# Substitutions in a minibinder against D,D-heptose 1,7-bisphosphate phosphatase

The target was D,D-heptose 1,7-bisphosphate phosphatase.

Target sequence: MADKALFLDRDGIICKPLPRGEYLVRWDQFAFQDGIRDLAEFAKRKGYRVIVATNQSQVARGLLSRGNLADIHDKMSQGLPGLLDGVYYCPHADEDDCECRKPKPGLLARAASDLGIDLTQSFFVGDSFKDVNAGTAAGCITIFLHNEYNREEFEKCRPHYVVRNLGEVKKILF

Starting binder sequence: MEKYRFSFEGYEIEYLNPRSLEEVVEIMMKMQIEAEEKYGLPGKLLTKEEIREILKKQRKKNQ

Here is the predicted structure of the unmutated complex.
């Protein structure tokens, strides 16, 4: 049988979002989102692969090297020991016309091919319309984390579920 | 922490805590077959044993 996955955006889901217009380029800007460890532990116990799928256009913009991003992701993974099964990221900007940048489904499709994931039994949690639309295009069940800062993002998409915190995601998985 | 890092067709990929080394071997076999089918790449495809040796070296380097 194919595996099922909980796909998570990084920014706003694994970690707290930065102020608008700021890029995460240093570890000291990284703060784990409330409830992320508990959610990841729950998902693993329920048999989900837990996979990060994230756009990182600061790489294309020359603001962050691939090596420095790898260091950030090493520390992220160490803070969630044994809980992440994969990290997929798109290093491109819009003008690169790649296949991986959300809202295109490429990151999710690649993970599914690599790890034998049934996307129709899988979830994608994000805080942007790009996450919801990538998940929809890939055939995932979509969950939008709604907060006081992302109303415009919410208005641009039709998620299957809306939650106000990561603890509510646990009620949806199954 | 066991980690395998790749750049493939514009994707940046990390496999973390794989169920076995063979899971990663199979993923890399699939990747090279996909690349050969898509681009008709010259040269020899790596065998599973050659991939396994590459991954063992990568594992040591990360520890």
């Amino acid at each position: 049988m194919a595996d099922k996955a909980l796909f998570l955006d990084r920014d706003g889901i694994i970690c707290k979002p930065l102020p608008r217009g700021e890029y995460l380029v240093r570890w000291d800007q990284f703060a784990f989102q409330d409830g992320i460890r508990d959610l990841a532990e729950f998902a693993k116990r329920k048999g989900y692969r837990v996979i990060v799928a994230t756009n990182q256009s600061q790489v294309a913009r020359g603001l962050l090297s691939r090596g420095n991003l790898a260091d950030i992701h090493d520390k992220m993974s160490q803070g969630l020991p044994g809980l992440l099964d994969g990290v997929y990221y798109c290093p491109h900007a819009d003008e690169d016309d790649c296949e991986c940048r959300k809202p295109k489904p490429g990151l999710l499709a690649r993970a599914a091919s690599d790890l034998g994931i049934d996307l129709t039994q899988s979830f994608f949690v994000g805080d942007s319309f790009k996450d919801v639309n990538a998940g929809t295009a890939a055939g995932c069940i979509t969950i939008f984390l709604h907060n006081e800062y992302n109303r415009e993002e919410f208005e641009k998409c039709r998620p299957h579920y809306v939650v106000r915190n990561l603890g509510e995601v646990k009620k949806i998985l199954f | 922490m066991e980690k395998y890092r790749f750049s493939f067709e514009g994707y940046e990929i990390e496999y973390l805590n794989p169920r076995s080394l063979e899971e990663v071997v199979e993923i890399m076999m699939k990747m090279q077959i996909e690349a050969e089918e898509k681009y008709g790449l010259p040269g020899k495809l790596l065998t599973k044993e050659e991939i396994r040796e590459i991954l063992k070296k990568q594992r040591k380097k990360n520890q």

All structures and outcomes here were predicted by computer rather than measured, and real binding may differ.

## Mutant 1: M1Y

M1Y left predicted binding about the same. At the binder's N-terminus, Met1 had rested against the target's Ser77 and Gln78, whereas tyrosine only grazed these residues and Asp74. The ring apparently found no better seat, and the starting design remained the parent sequence, the one on which the next substitution was made.

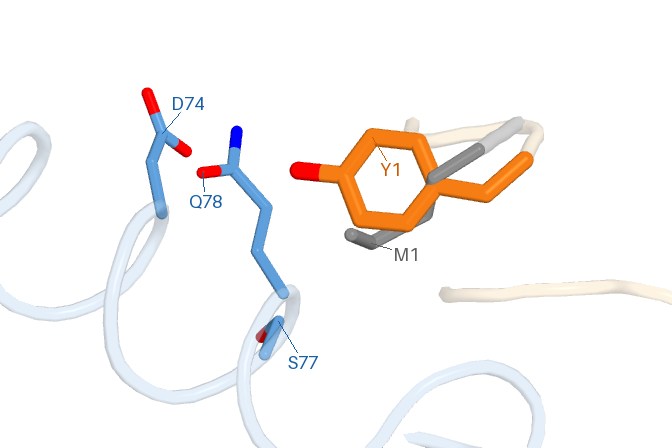
M1Y, with the old side chain in gray, the new one in orange and target residues Asp74, Ser77 and Gln78 in blue. The close-ups each come from a single predicted structure, whose polar contacts are dashed; the text counts only contacts that most of the models share.

## Mutant 2: L16V

L16V produced a far better predicted binder. Leu16, in the binder's second strand, had formed a backbone hydrogen bond with target Asp85 and leaned against both that residue and Leu84. Valine kept only the hydrogen bond, so the contacts did not explain the gain. One possibility is that valine, which branches at its β-carbon and favors extended conformations, steadied the strand where it paired with the target. L16V entered the parent sequence.

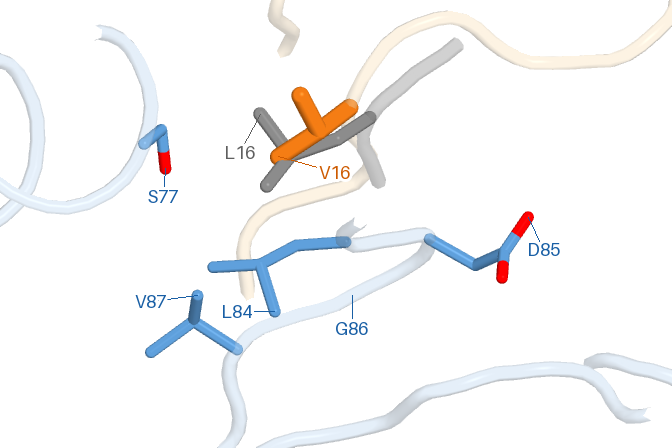
L16V beside target residues Leu84, Asp85, Gly86 and Val87.

## Mutant 3: N62Q

The N62Q mutant was neither a better nor a poorer predicted binder. Position 62 lay in the binder's second helix, where neither amide side chain made lasting contact with the target. The substitution was set aside.

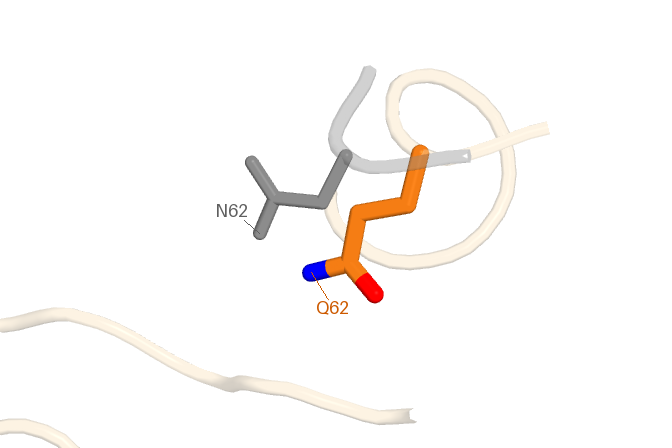
N62Q, with no target residue near enough to draw.

## Mutant 4: Y11F and V16L

With Y11F and V16L together, the design was expected to be a weaker binder. In the binder's second strand, Phe11 kept tyrosine's contacts with target Cys100, Gly106, Leu107 and Arg110 and added Glu99, while Leu16 again reached target Leu84. Undoing the favorable L16V was the likelier cause, although this pair alone could not separate the effects. Neither substitution was kept.

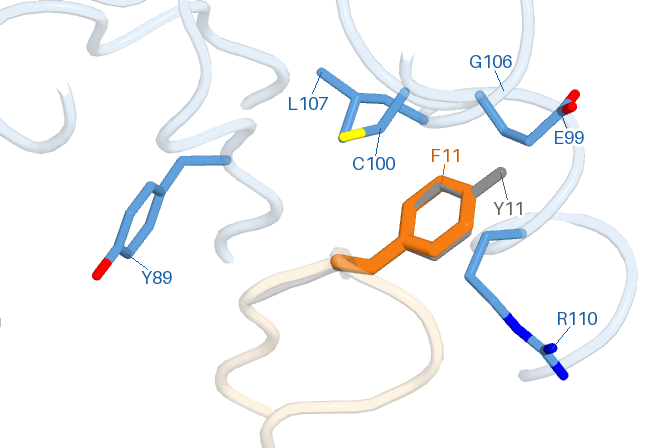
Y11F among target residues Glu99, Cys100, Gly106, Leu107 and Arg110.

## Mutant 5: R5K and E23W

Combining R5K with E23W gave a far poorer predicted binder, which was discarded. In the binder's first strand, Lys5 still touched target Ala70 but lacked arginine's salt bridge to Asp74. In its first helix, Trp23 exchanged glutamate's salt bridge to target Arg49 for contact with Leu115.

Binder Arg19 also lost its hold on target Asp3 and Arg49. New contacts from binder Val16 to target Ser77 and from binder Met31 to target Asp114 evidently did not compensate. The broken charge pairs offered a plausible explanation, but neither substitution could be blamed individually.

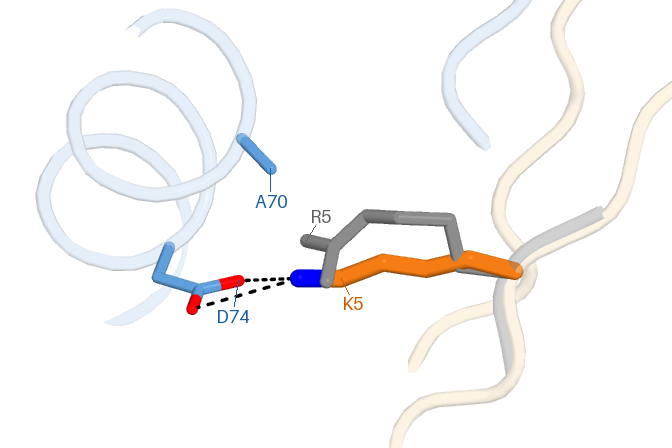
R5K near target residues Ala70 and Asp74.

## Mutant 6: Y15I

Y15I made the design a better predicted binder. In the binder's second strand, Tyr15 had lain against target Tyr88 and Leu115 and hydrogen-bonded to Tyr88 and Asp114. Isoleucine preserved the nonpolar contacts without the hydrogen bonds. A compact, β-branched side chain may have suited this strand and its hydrophobic neighbors better, and a hydrogen bond can be worth little when its partners must first give up water. Y15I joined L16V in the parent sequence.

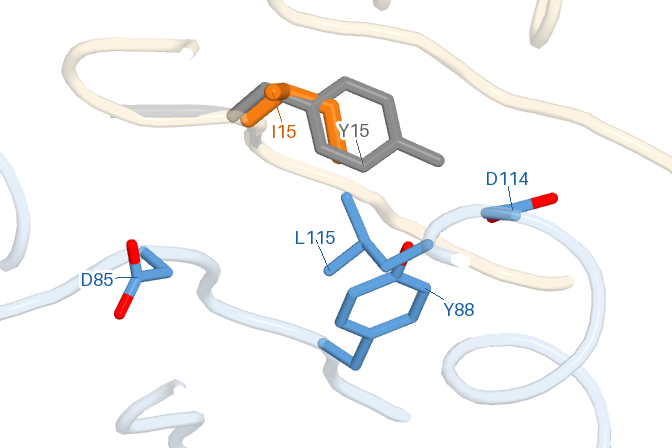
Y15I with target residues Tyr88, Asp114 and Leu115.

## Mutant 7: K61E

K61E made no appreciable difference to predicted binding. It reversed a charge in the binder's second helix, but neither lysine nor glutamate engaged the target consistently from there. The parent sequence kept Lys61.

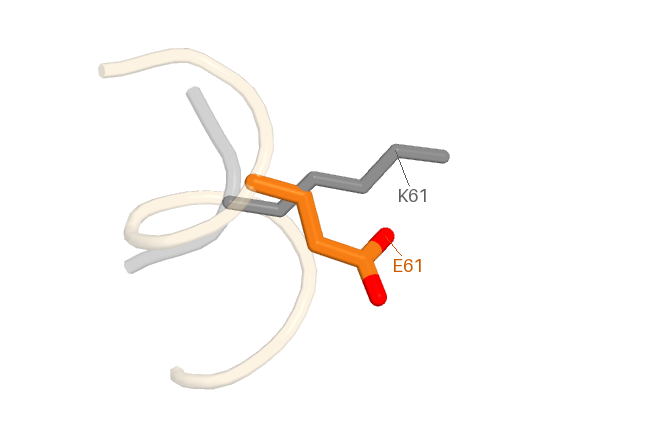
K61E, with no target residue within drawing range.

## Mutant 8: R19Y

The R19Y mutant was expected to be a much weaker binder and was dropped. From the loop after the binder's second strand, Arg19 had formed a salt bridge with target Asp3 while lying against the similarly charged Arg49. Tyrosine hydrogen-bonded to target Arg49 and touched Leu115, but lost the bridge. Binder Met1 also parted from target Ser77 and Gln78, and binder Ile15 from target Tyr88. This suggested that the charge pair with Asp3 helped position the binder well beyond the loop.

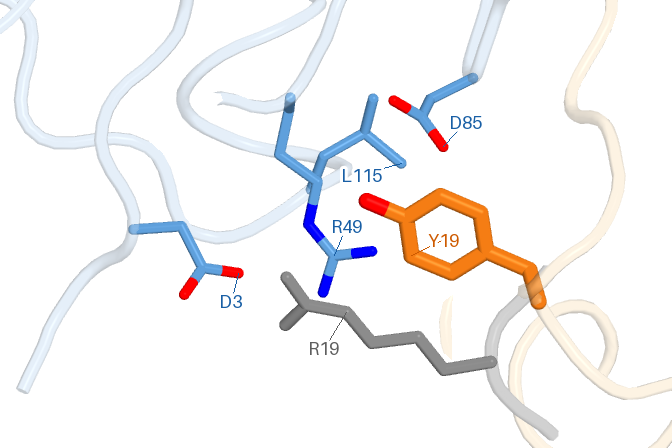
R19Y near target residues Asp3, Arg49 and Leu115.

## Mutant 9: E12K and R19K

E12K with R19K yielded a far poorer predicted binder. In the parent sequence, Glu12 of the second strand had formed a salt bridge with target Arg66, and loop residue Arg19 another with target Asp3. The mutant could not be placed reliably on the target, leaving no new contacts to interpret. The pair was not carried forward.

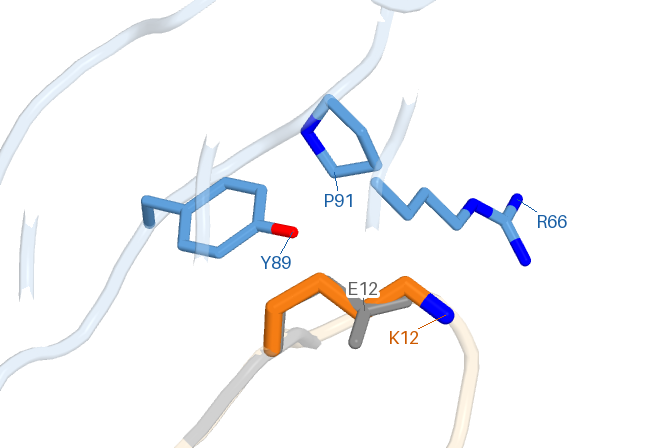
E12K with target residues Arg66, Tyr89 and Pro91.

## Mutant 10: V16R

V16R resulted in a poorer predicted binder. Arginine retained the backbone hydrogen bond to target Asp85, formed a salt bridge with Asp74 and hydrogen-bonded to Ser77. Binder Asn17 also gained a hydrogen bond to the backbone of target Leu84. However, valine's close fit against target Asp85 disappeared, as did the contact between binder Met1 and target Ser77. Like leucine, arginine reached further yet fared worse, consistent with a preference for a short, β-branched residue. Val16 stayed.

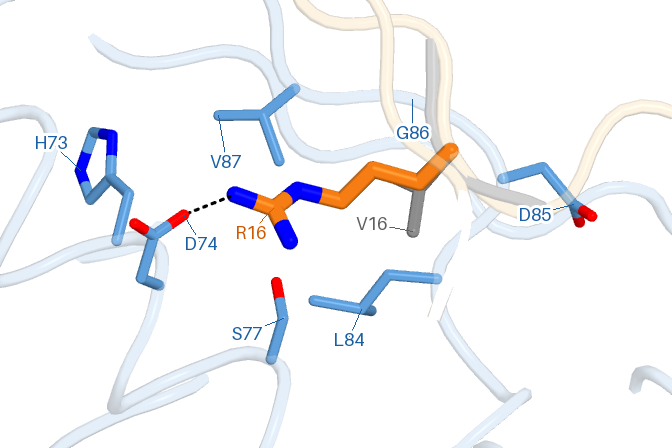
V16R beside target residues Asp74, Ser77, Leu84 and Asp85.

## Mutant 11: E14R

E14R was expected to give a weaker binder. Glu14, in the binder's second strand, had sat near another negative charge, target Asp74. Arginine turned that apparent mismatch into a salt bridge, kept the backbone pairing with target Val87, touched His73 and hydrogen-bonded to the backbone of Ala70. Meanwhile, binder Lys3 settled against target Asp74, and binder Val16 lost its snug contact with target Asp85.

These contacts did not readily explain the result. Binder Lys3 and Arg5 already lay by Asp74, so more positive charge may have crowded the site. The parent sequence retained Glu14.

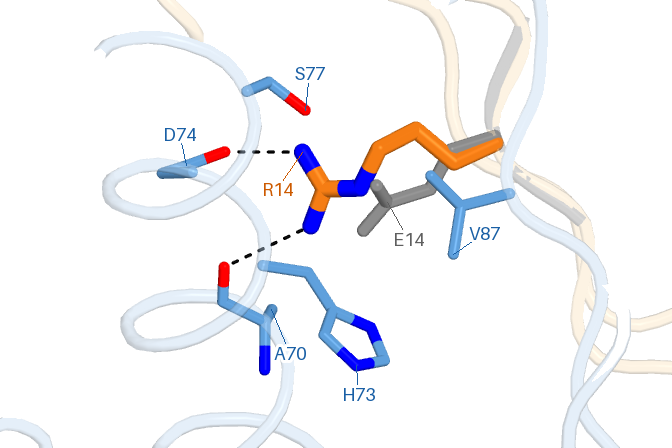
E14R among target residues Ala70, His73, Asp74 and Val87.

## Mutant 12: R19K

On its own, R19K was expected to bind about as well as the parent sequence, which stayed as it was. Lysine reproduced arginine's salt bridge with target Asp3 and its contact with Arg49. Set beside R19Y, this suggested that the loop needed a positive charge more than arginine specifically. It also showed that R19K alone did not account for the large drop in mutant 9.

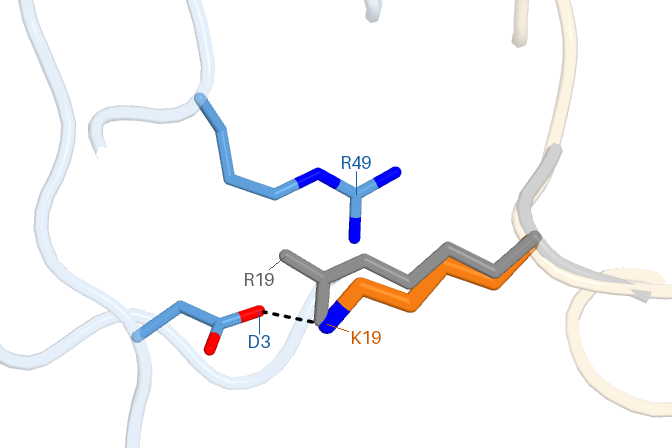
R19K near target residues Asp3 and Arg49.

## Mutant 13: R19H and I27M

The mutant carrying R19H and I27M was a poorer predicted binder and was not kept. Binder His19 only brushed target Arg49 and made no bridge to Asp3. In the first helix, Met27 rested on target Asp114 as isoleucine had, while binder Ile15 lost contact with target Leu115. Histidine is shorter than arginine and mostly uncharged, so the result fitted the pattern at position 19, though a contribution from I27M could not be excluded.

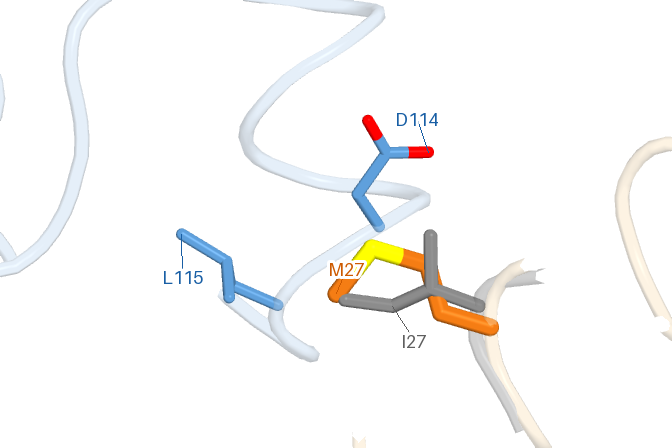
I27M beside target residues Asp114 and Leu115.

## Mutant 14: E12K

E12K alone was expected to make a weaker binder. Lysine maintained the backbone hydrogen bond with target Tyr89 and the contacts with Tyr89 and Pro91, but put a positive charge next to Arg66 where glutamate had formed a salt bridge. That probably carried a cost in this parent sequence, which kept Glu12. The decline was smaller than in mutant 9, suggesting that R19K, though tolerated alone, had compounded it there.

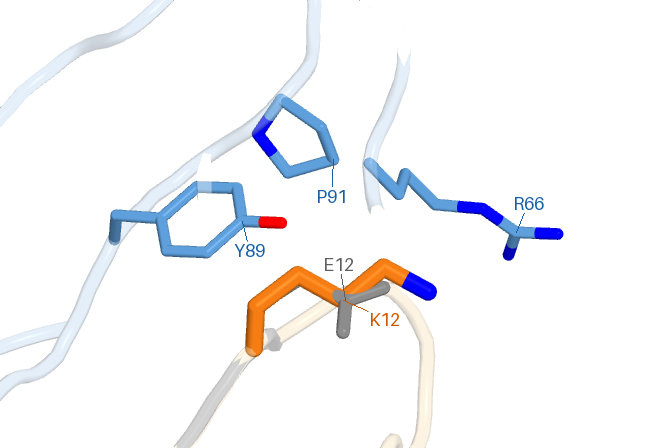
E12K near target residues Arg66, Tyr89 and Pro91.

## Mutant 15: L45P

Predicted binding was essentially unchanged by L45P. Position 45 lay in a binder loop, where proline is often easier to accommodate than in a helix or strand, and neither residue had a persistent partner on the target. Leu45 was retained.

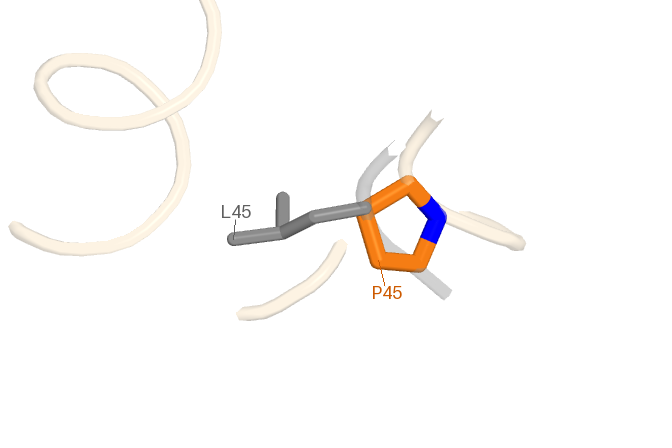
L45P, with no target residue close enough to appear.

## Mutant 16: M31H and N62Q

With M31H and N62Q, the design was expected to be a stronger binder. Met31, in the binder's first helix, had only skimmed target Arg110 and Asp114. Histidine sat against Asp114 and hydrogen-bonded to it, offering the carboxylate a polar partner that methionine could not. The gain came even though binder Ile13 lost contact with target Arg110, and binder Ile15 with target Leu115.

Binder Gln62 still did not engage the target, and N62Q had been neutral in mutant 3, so M31H was the probable source of the improvement. Both substitutions entered the parent sequence.

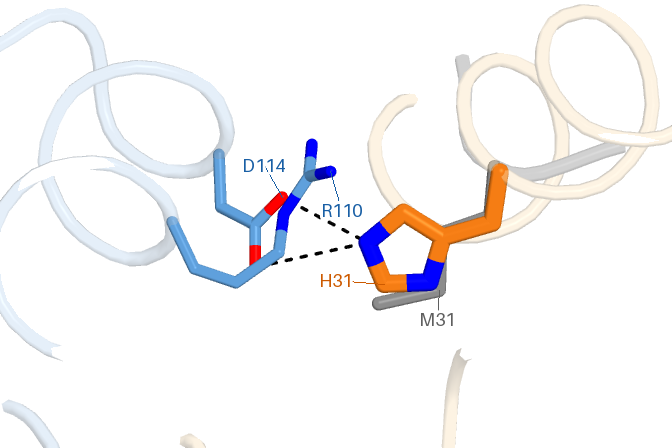
M31H beside target residues Arg110 and Asp114.

## Mutant 17: E12K

In the updated parent sequence, E12K gave a comparable predicted binder and was not adopted. Lysine again replaced the salt bridge to target Arg66 with adjacent positive charges, while preserving the contacts with Tyr89 and Pro91. These local changes matched those of mutant 14 and could not explain the different outcome. Perhaps support from binder His31 had made the bridge less important.

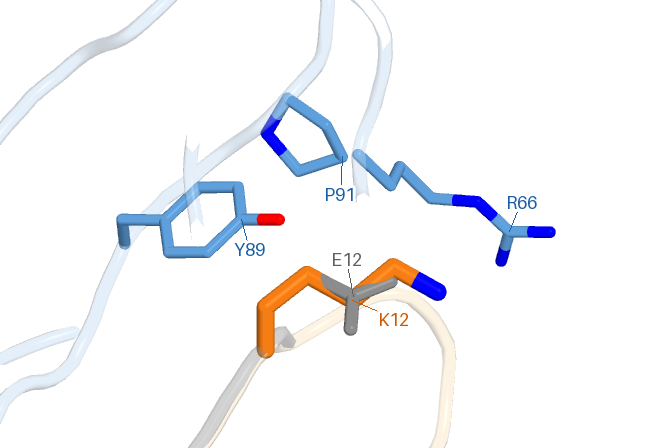
E12K alongside target residues Arg66, Tyr89 and Pro91.

## Mutant 18: E23A

The E23A mutant was expected to be neither a stronger nor a weaker binder. Alanine removed the first helix's salt bridge to target Arg49, and binder Val16 gained contact with target Leu84. The bridge thus seemed dispensable here, hinting that mutant 5 had suffered from tryptophan's bulk, from R5K or from both. Glu23 stayed in the parent sequence.

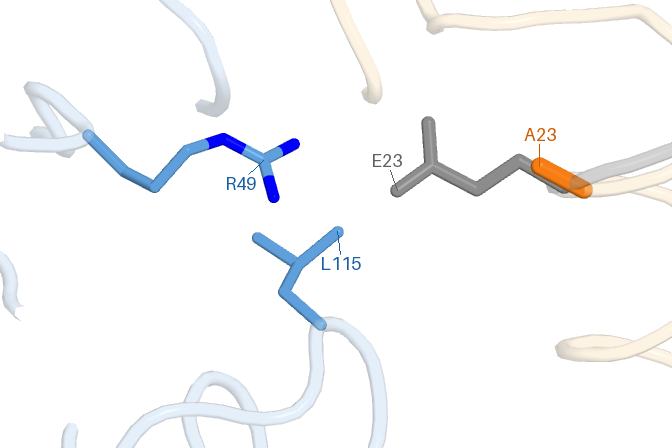
E23A near target residues Arg49 and Leu115.

## Mutant 19: Y11F

Y11F by itself left predicted binding much as it was and was not retained. Phenylalanine covered the same target patch as tyrosine, formed by Cys100, Gly106, Leu107 and Arg110. The hydroxyl appeared to add little, supporting the inference that V16L had been the liability in mutant 4.

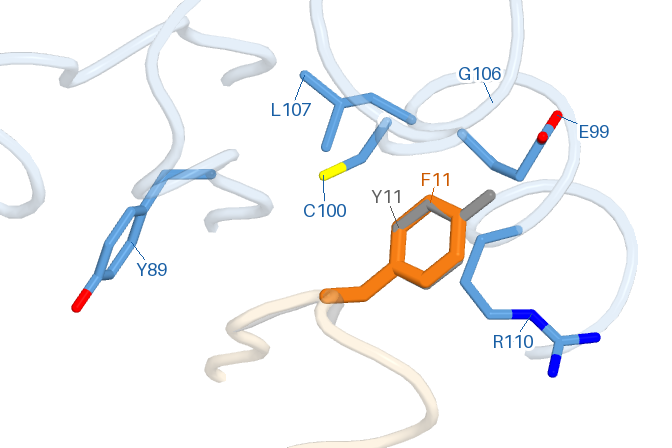
Y11F with target residues Cys100, Gly106, Leu107 and Arg110.

## The final design

The best design carried Y15I, L16V, M31H and N62Q. It was a far better predicted binder than the starting design, and its interface was modelled with confidence.

Final binder sequence: MEKYRFSFEGYEIEIVNPRSLEEVVEIMMKHQIEAEEKYGLPGKLLTKEEIREILKKQRKKQQ

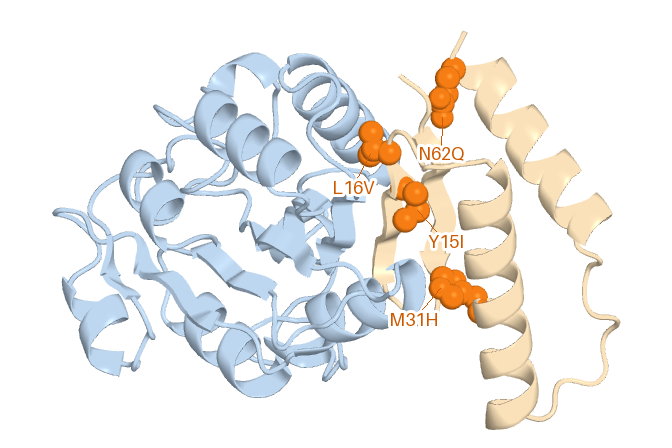
The whole final complex, with the target pale blue, the binder pale orange and the side chains that differ from the start shown as orange spheres.

## What this target wants from a binder

The predictions favored a binder strand paired with the target's backbone, with binder positions 12, 14 and 16 hydrogen-bonded to target Tyr89, Val87 and Asp85, respectively. Along that strand, they preferred compact, β-branched side chains at 15 and 16: isoleucine against target Tyr88 and valine beside Asp85. Either tyrosine or phenylalanine served at binder position 11, over the target patch around Leu107.

Around the strand, the predictions favored arginine or lysine at binder position 19 to meet target Asp3, and probably histidine at 31 to hydrogen-bond with target Asp114. Binder Lys3 and Arg5 bridged to target Asp74, and binder Glu34 to target Arg110, though none was tested alone. Glutamate was the safer choice at binder position 12, with an advantage that depended on the rest of the sequence. Binder positions 1, 45, 61 and 62 tolerated the substitutions tried, and 23 accepted alanine.

The predictions argued against leucine or arginine at binder position 16, arginine at 14 and an uncharged ring at 19, as well as the combinations of R5K with E23W and E12K with R19K. Extra contacts did not reliably improve predicted binding, and the clearest gains came from smaller side chains that appeared to suit the paired strand.